The target is a type II toxin-antitoxin system RelE/ParE family toxin from Haloferuviridae.

Target sequence: MVTSYEIALHKTAERELNDLEDTKADRLRDALRDVSRHEQPTQHDKVKQLEGQRGRFRVRVGDVRAICQLDKPRVLVLKVGNRKNVYDGIDNVGDRLQA

Starting nanobody, numbered sequentially along its chain: QVQLQESGGGLVQAGGSLRLSCAASGRRNSFFYMGWYRQAPGKEREFVATINSFGQTKYADSVKGRFTISRDNAKNTVYLQMNSLKPEDTAVYYCAASRRSGFFNAPPGEEEMEYWGQGTQVTVSS

Here is the predicted structure of the unmutated complex.
Amino acid sequence: MVTSYEIALHKTAERELNDLEDTKADRLRDALRDVSRHEQPTQHDKVKQLEGQRGRFRVRVGDVRAICQLDKPRVLVLKVGNRKNVYDGIDNVGDRLQA
Amino acid sequence: QVQLQESGGGLVQAGGSLRLSCAASGRRNSFFYMGWYRQAPGKEREFVATINSFGQTKYADSVKGRFTISRDNAKNTVYLQMNSLKPEDTAVYYCAASRRSGFFNAPPGEEEMEYWGQGTQVTVSS
């Protein structure tokens, strides 16, 4: 039985997360861990599903957002930012899923 | 320039417990993976446990249920709580760390760990 999803971050999302203030980065990490432990991650209360792509969702913690793709058994973090900028270029964020 | 310093090793009787610590120098929260490997005399070094920056853990089958890995990201420190120790747990225990998350690749294996400590001896007597 799947009890958690492994979290992986795109290189760009790693940099964006590491650029956050330490406290905000820690809170986002905790939220992503909580989401990854949920039986249905897209049903978590910090999650909103995004239109246009199945399995695409955002995790929100305060002013910080992570754009993610559910790719069972993983949660792939594509982008990290704040509410004012994380949606910039959102239509093309799926390009980060290609190696 | 990154240094990993293990502590907490020693001699303990079978059934006993030890807690290993490993502190990493450098910027806080800079390692995606921190973990422990061990090498017994005459054997190859083997995986023990790893924890990523999200708190997700993996363990070797031989230690599941007895060992617990944890980390304190603010201190860049990883811990290994070892309970119900057996003589076969006798080894030099090495702390290891990597900055890579493994998005397109499997999590880093032993060969891909970027930083290693000097090791701490754990001896379990029967």

All structures and outcomes here are computed predictions, and none rests on a measured affinity.

## Mutant 1: F32E+S101D

Q: In the starting nanobody, our first reference, F32 rests against target L9, while S101 hydrogen-bonds to target E14 and the L9 backbone. What does F32E+S101D do?

A: It comes out behind in the prediction, with no reliable bound arrangement. An aspartate beside target E14 may be repelled, and glutamate is a poor partner for leucine, but either mutation could be responsible.

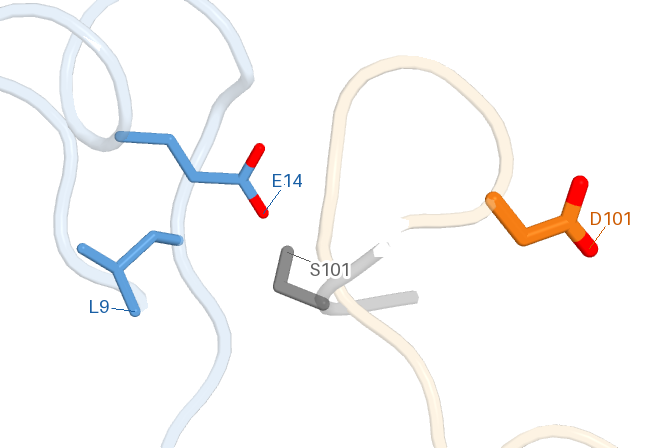
S101D near target L9 and E14, with the mutant overlaid on the earlier pose, the old side chain gray, the new one orange and target residues blue. Dashes in these pictures mark polar contacts in a single prediction; the discussion ignores those that don't recur across predictions.

## Mutant 2: R27Q+S53W+F54Y

Q: Binder R27 hydrogen-bonds to the backbone of target N18, S53 grazes target R29, and F54 nestles among target I7, L9, R29 and L32. How does R27Q+S53W+F54Y fare?

A: It scores below the reference and cannot be placed with confidence. The largely nonpolar site around binder F54 may have little room for an added hydroxyl or a neighboring tryptophan.

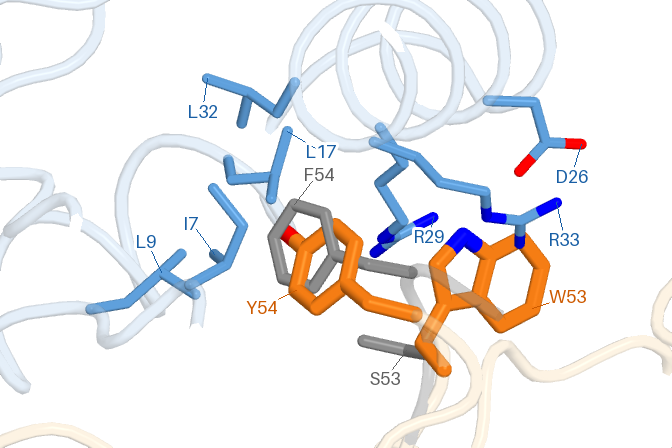
F54Y+S53W with target I7, L9, R29, L32 and nearby residues.

## Mutant 3: R27Y+S53G+F104L

Q: Binder R27 bonds to target N18, S53 brushes target R29, and F104 lies against the target's terminal L97, Q98 and A99. What follows from R27Y+S53G+F104L?

A: The combination is expected to hurt. Tyrosine removes a charge, glycine loosens the backbone and leucine offers less surface, but the modelled complex is too uncertain to show which matters.

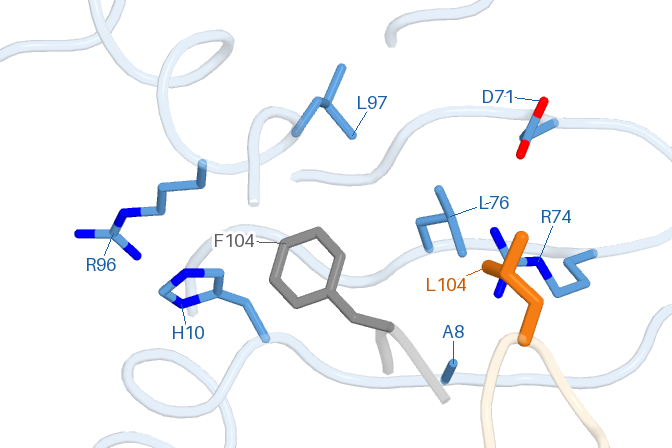
F104L, with the mutant overlaid on the earlier pose, near target A8, H10, L76 and L97.

## Mutant 4: F54D+F104I

Q: Binder F54 covers the target's patch of I7, L9 and L32, and F104 meets the target's tail. What happens with F54D+F104I?

A: This mutant falls behind in the prediction, and no trustworthy pose emerges. F54D is the natural suspect, since burying a charge among nonpolar side chains is costly, though F104I may contribute.

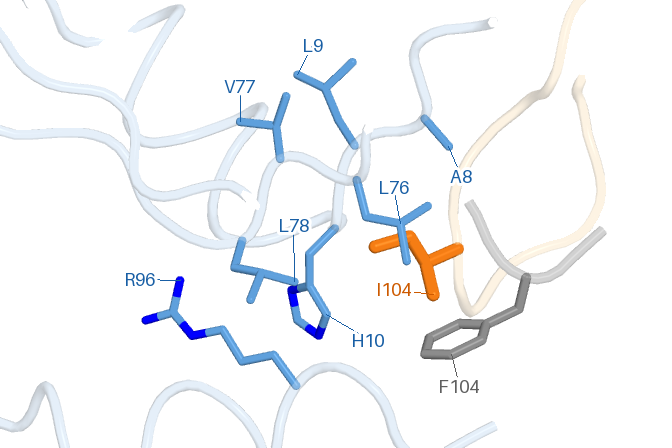
F104I among target A8, L9, H10, L76 and L78.

## Mutant 5: G55L+F103L

Q: Binder G55 only skims target R33. Binder F103 contacts target A8, L9, H10 and L76, and its backbone bonds to target R74. Where does G55L+F103L land?

A: It comes out ahead in the prediction and becomes the reference. L55 leans on target R33, while L103 meets target H10 and A99 and forms a backbone-to-backbone hydrogen bond with target K11. Binder S101 loses its hold on target E14. Leucine suits the hydrocarbon stem of arginine, and the backbone bond may steady the binder's CDR3 loop, but neither mutation can take the credit alone.

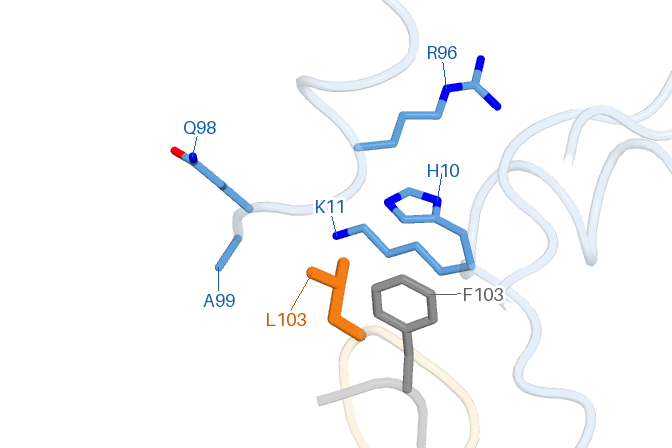
F103L, with the old binder overlaid on the new pose, near target H10, K11 and A99.

## Mutant 6: R28N+N29E

Q: In the new reference, binder R28 forms salt bridges with target D22 and D26, and N29 rests on target R29. Does R28N+N29E help or hurt?

A: It is expected to hurt. Neither new residue keeps a stable contact. Removing a positive charge and adding a negative one probably makes the binder's CDR1 loop a poorer match for the target's aspartates.

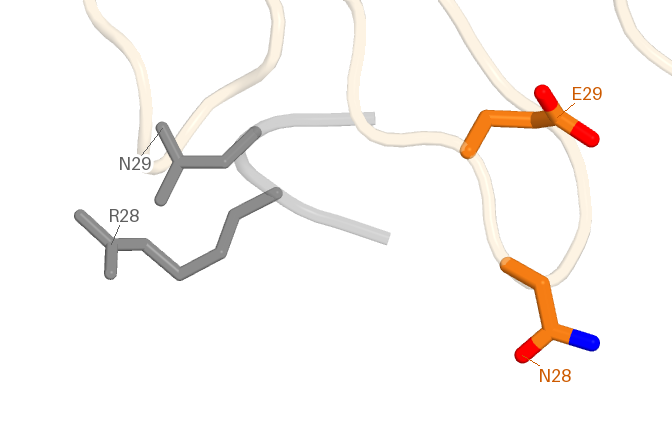
R28N+N29E, with the old binder overlaid on the new pose and no target residue near enough to draw.

## Mutant 7: R99F

Q: Binder R99 makes only glancing contact with target E14. What is the effect of R99F?

A: The mutant scores below the reference, and its placement is uncertain. So faint a contact does not explain the result. Arginine may supply a favorable charge near the glutamate, or help shape CDR3.

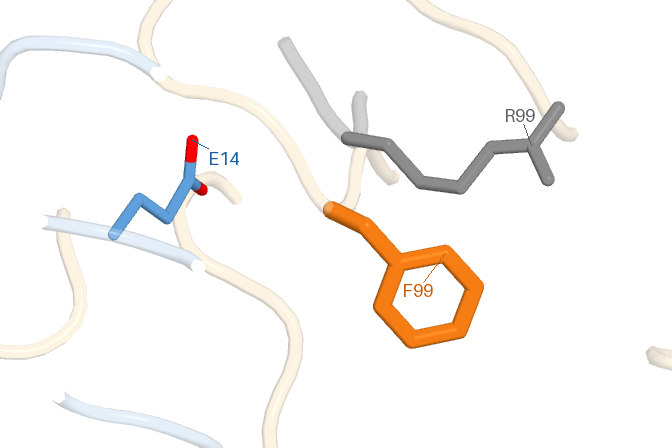
R99F beside target E14.

## Mutant 8: F54N+L55S+R99G

Q: Binder F54 sits against target I7, L9, R29 and L32, L55 lies along target R33, and R99 grazes target E14. How does F54N+L55S+R99G compare?

A: It comes out far behind in the prediction, without a dependable pose. Small polar residues probably cannot replace the nonpolar packing of the binder's CDR2 loop, and losing R99 may add to the cost, as it does alone.

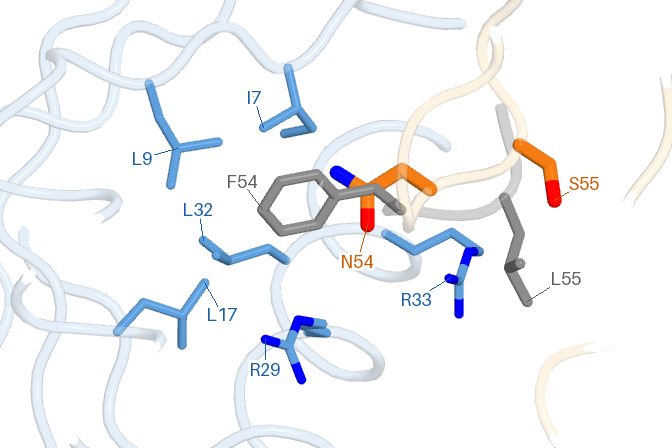
F54N+L55S with target I7, L9, R29, L32 and R33.

## Mutant 9: R28N+L103N+F104H

Q: Binder R28 pairs with target D22 and D26, and L103 engages target H10, K11 and A99. Binder F104 now lies among target A8, L9, H10, L76, L78 and L97. What does R28N+L103N+F104H bring?

A: It scores below the reference. N28 and N103 have no lasting contacts, and H104 keeps only target A8, although the backbone of binder S101 regains a bond to target E14. The lost salt bridges and thinner nonpolar packing could both matter.

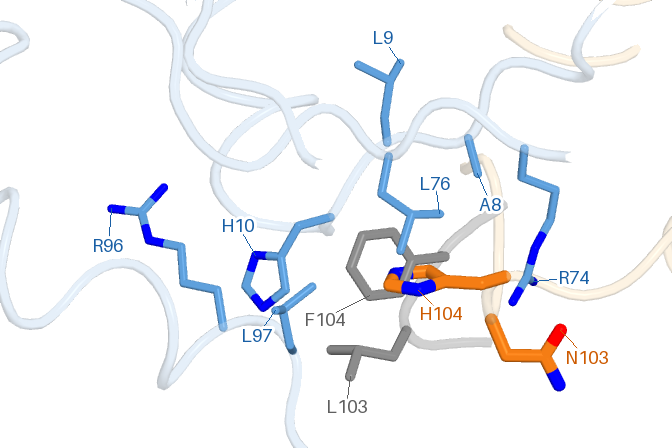
F104H+L103N near target A8, L9, H10, L76 and L97.

## Mutant 10: R100N

Q: Binder R100 lies against target K11. What happens with R100N?

A: The mutation is expected to help, and it is carried forward. N100 sits against target E14 and hydrogen-bonds to it. Nearby, binder L103 gains contact with target Q98, and binder N105 with target L9. A short, neutral amide probably fits this spot more closely, and it also avoids placing a positive charge beside lysine.

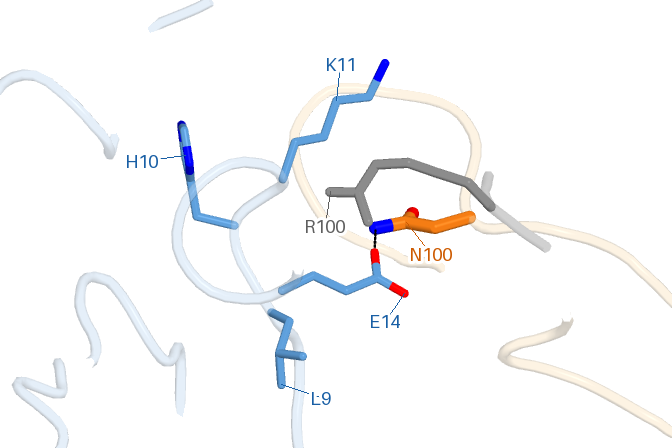
R100N with target L9, H10, K11 and E14.

## Mutant 11: S53I+L103I+F104L

Q: Binder S53 brushes target R29, L103 meets target H10, K11, Q98 and A99, and F104 covers the patch around target A8 and L76. How does S53I+L103I+F104L turn out?

A: It scores far below the reference. I53 settles on target R29 and CDR1 gains polar contacts, but I103 retains only target H10 and L104 merely grazes target R74. Hydrogen bonds from binder N100 to target E14 and from binder N105 to target L9 disappear. CDR3 seems to need a particular shape as well as nonpolar character.

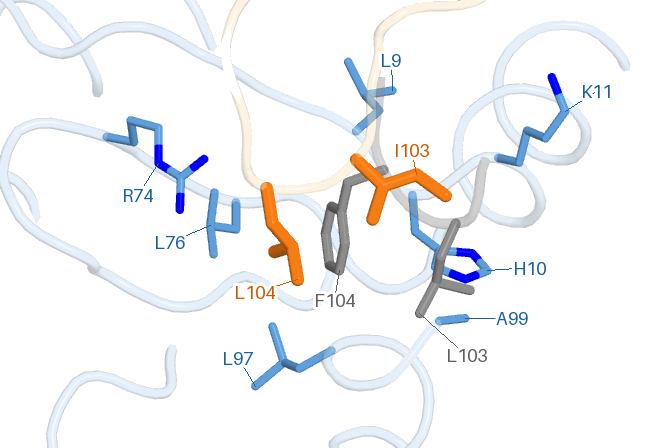
F104L+L103I, with the old binder overlaid on the new pose, near target H10, R74, L76 and L97.

## Mutant 12: S30P

Q: Binder S30 has no consistent contact with the target. What, if anything, does S30P change?

A: It comes out ahead in the prediction and joins the reference. P30 lightly touches target N18 and R29, and binder N29 now rests on target N18. Proline restricts the backbone, so it may hold CDR1 in a useful shape.

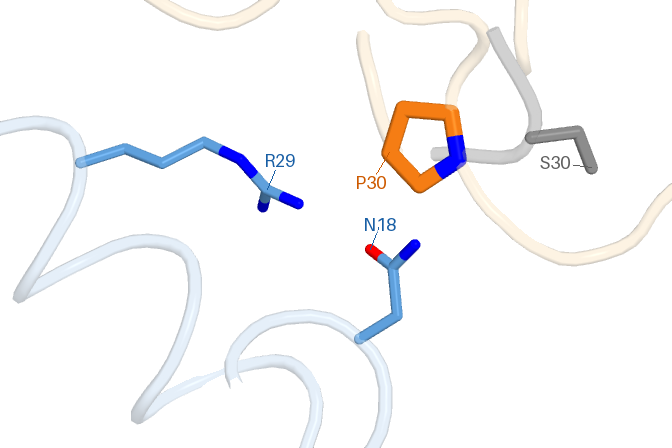
S30P, with the old binder overlaid on the new pose, beside target N18 and R29.

## Mutant 13: S53R+Q56F+F104Y

Q: Binder Q56 hydrogen-bonds to target S36 and the backbone of target Y5 and I7. Binder S53 skims target R29, and F104 covers the patch around target L76. What comes of S53R+Q56F+F104Y?

A: The set is expected to hurt greatly, and it yields no credible pose. Phenylalanine cannot make glutamine's hydrogen bonds, and R53 may repel target R29. Tyrosine also adds a hydroxyl to a mostly nonpolar contact. These possible costs cannot be separated.

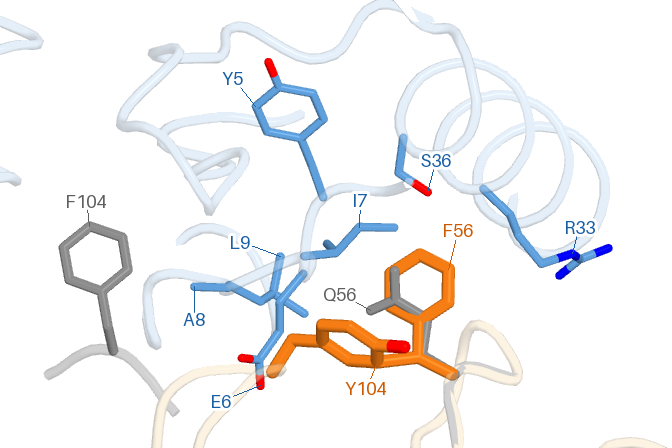
F104Y+Q56F, with the mutant overlaid on the earlier pose, near target Y5, I7, A8 and S36.

## Mutant 14: N29L+G102N

Q: Binder N29 rests on target N18, and G102 just reaches target K11. Where does N29L+G102N stand?

A: It ends up behind in the prediction. Neither new side chain finds a steady partner. Binder N100 loses target E14 and the L9 backbone, which bonds to binder S101 instead. Replacing glycine may bend CDR3 differently, though N29L could also be responsible.

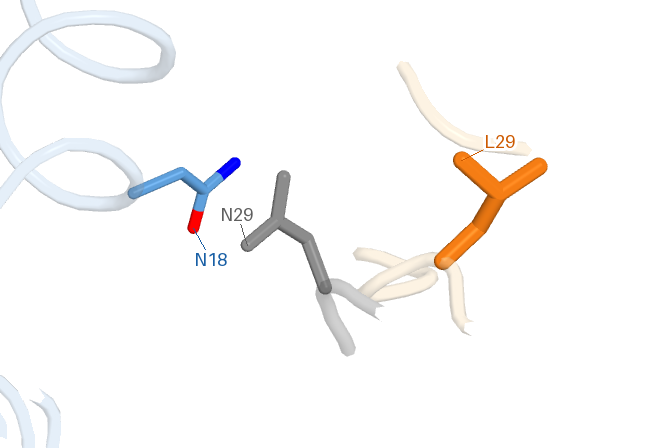
N29L beside target N18.

## Mutant 15: N29F+F32Y

Q: Binder N29 contacts target N18, and F32 contacts target L9. What does N29F+F32Y do?

A: This pair scores far below the reference. Neither new ring stays in contact, and binder N100 loses its bond to the target's L9 backbone and its packing against E14. Binder F31 picks up target N18 and R29, and F54 picks up target R33. The pattern suggests a shifted interface, without showing which mutation drives it.

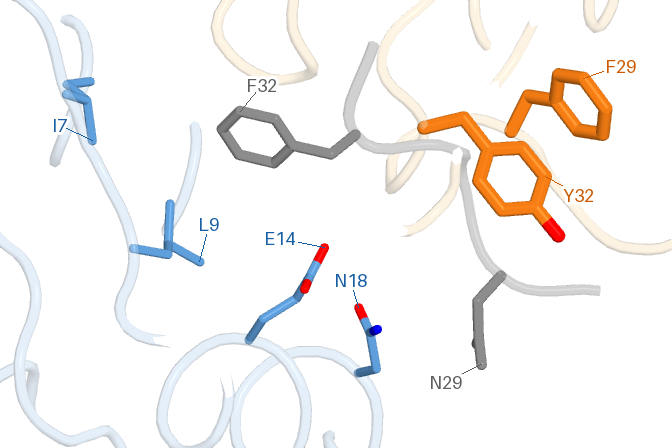
F32Y+N29F with target I7, L9, E14 and N18.

## Mutant 16: Y33A

Q: Binder Y33 has no regular partner on the target. How does Y33A fare?

A: It comes out about level in the prediction, and the reference keeps Y33. A33 makes no steady contact either. Binder K58 gains a salt bridge with target E6, while other contacts drop away, including the hydrogen bond from binder N100 to target E14. These changes may offset one another or simply matter little.

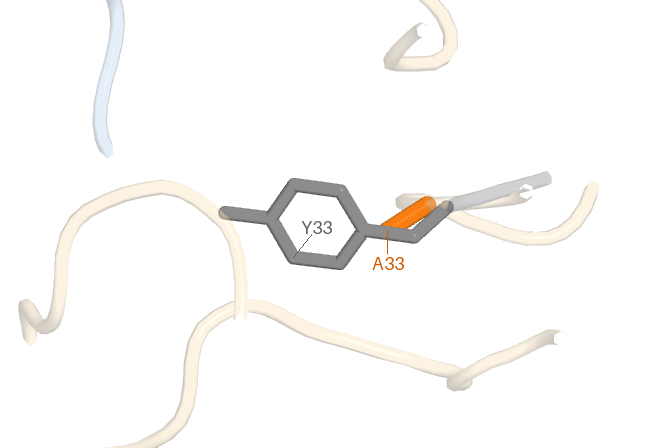
Y33A, with no target residue close enough to show.

## Mutant 17: F32Y+F104S+N105G

Q: Binder F32 touches target L9, and F104 lies among target A8, L9, H10, L76, L78 and L97. Binder N105 rests on target A8 and L9 and bonds to the L9 backbone. What is the result of F32Y+F104S+N105G?

A: It scores above the reference, and all three mutations are kept. Y32 stays on target L9 and adds a hydrogen bond to the target's I7 backbone. S104 and G105 make only light contact. Binder L103 leaves target K11 and A99 for A8 and L9, and its backbone bonds to target R74.

The smaller residues may let L103 take over the surface that F104 vacates. F32Y also appears in mutant 15, so it does not secure a gain regardless of its companions.

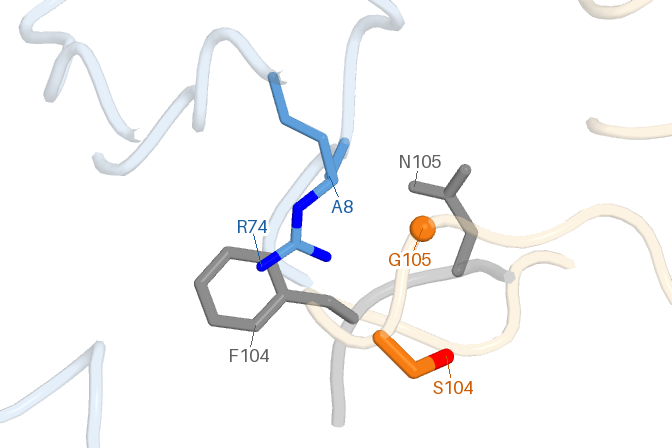
F104S+N105G, with the old binder overlaid on the new pose, near target A8 and R74.

## Mutant 18: N100Q

Q: Binder N100 hydrogen-bonds to target E14 and the L9 backbone. What happens when N100Q lengthens the side chain by one carbon?

A: The mutant falls far behind in the prediction. Q100 lies against target K11, as R100 does in earlier designs, and binder S101 takes over the bond to target L9. Binder L103 loses target L76, and Q56 loses target E6, though K58 pairs with it. Both amides are neutral, so length probably decides the fit here.

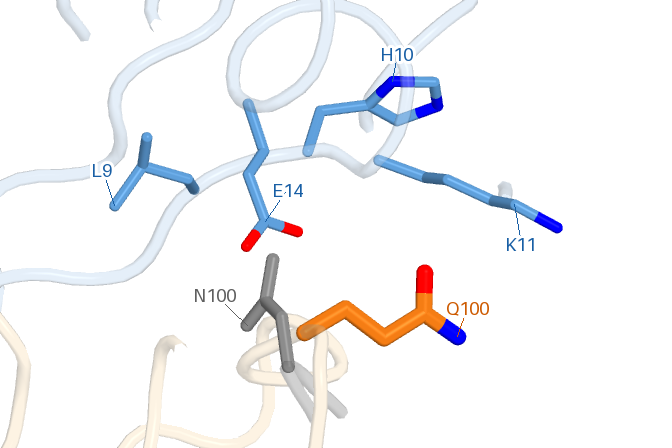
N100Q with target L9, H10, K11 and E14.

## Mutant 19: P30V+G102R

Q: Binder P30 grazes target N18 and R29, and G102 skims target A8, L9 and K11. How does P30V+G102R compare?

A: It scores far below the reference. V30 rests on target R29, and R102 only brushes target A8. Binder N100 loses its hydrogen bonds to target L9 and E14, and Q56 loses its bond to target S36. New bonds from binder K58 and S101 apparently do not compensate. Proline and glycine may matter through the loop shapes they allow, though their effects are not separated here.

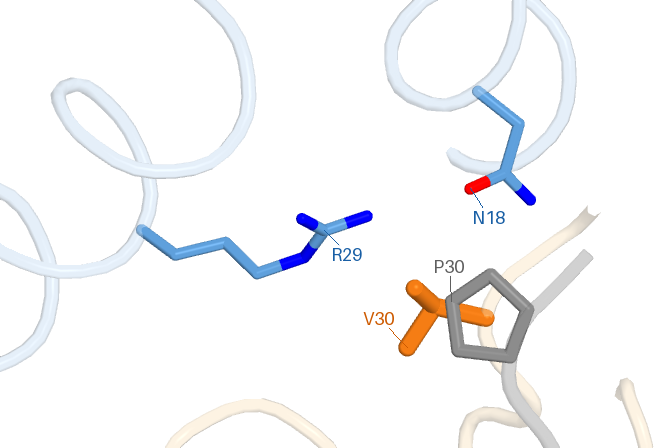
P30V beside target N18 and R29.

## What the predictions favor

The best design overall is mutant 17, which carries S30P+F32Y+G55L+R100N+F103L+F104S+N105G. It comes out far ahead of the starting nanobody in the prediction, with a confidently modelled interface.

Final sequence: QVQLQESGGGLVQAGGSLRLSCAASGRRNPFYYMGWYRQAPGKEREFVATINSFLQTKYADSVKGRFTISRDNAKNTVYLQMNSLKPEDTAVYYCAASRNSGLSGAPPGEEEMEYWGQGTQVTVSS

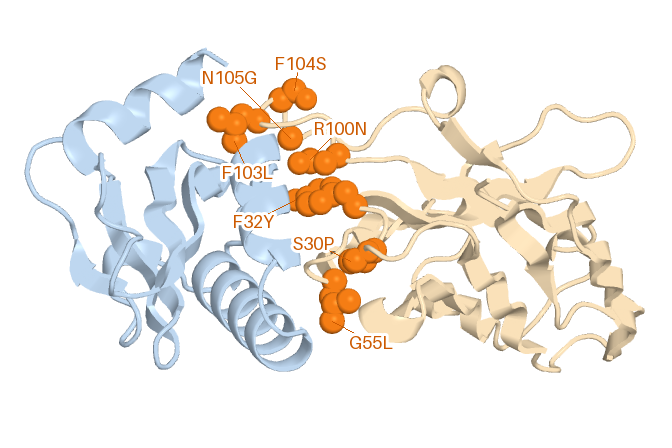
The whole final complex, with the target pale blue, the binder pale orange and side chains that differ from the start as orange spheres.

The predictions favor a binder that covers the target's Y5 to H10 stretch with nonpolar side chains while hydrogen-bonding to its backbone. In CDR2, that means a nonpolar ring at F54 against target I7, L9 and L32, an aliphatic L55 along target R33, and the amide of Q56 on the target's Y5 and I7 backbone. The evidence for these comes from contacts and combined mutations.

In CDR3, the clearest preference is for the short amide of N100, which links target E14 to the L9 backbone and scores above both arginine and glutamine. The patch around target A8, L76 and L97 appears to need nonpolar cover, supplied by binder F104 or by L103 followed by small residues. In CDR1, the favored design has a positive R28 facing target D22, N29 on target N18, a rigid P30, and Y32 reaching target I7 and L9.

The predictions disfavor combinations that put small polar residues at binder position 54, acids near target E14, D22 or D26, or bulky replacements at binder N29, Q56 and G102. They also favor keeping binder R99 and P30, even though both make little contact with the target.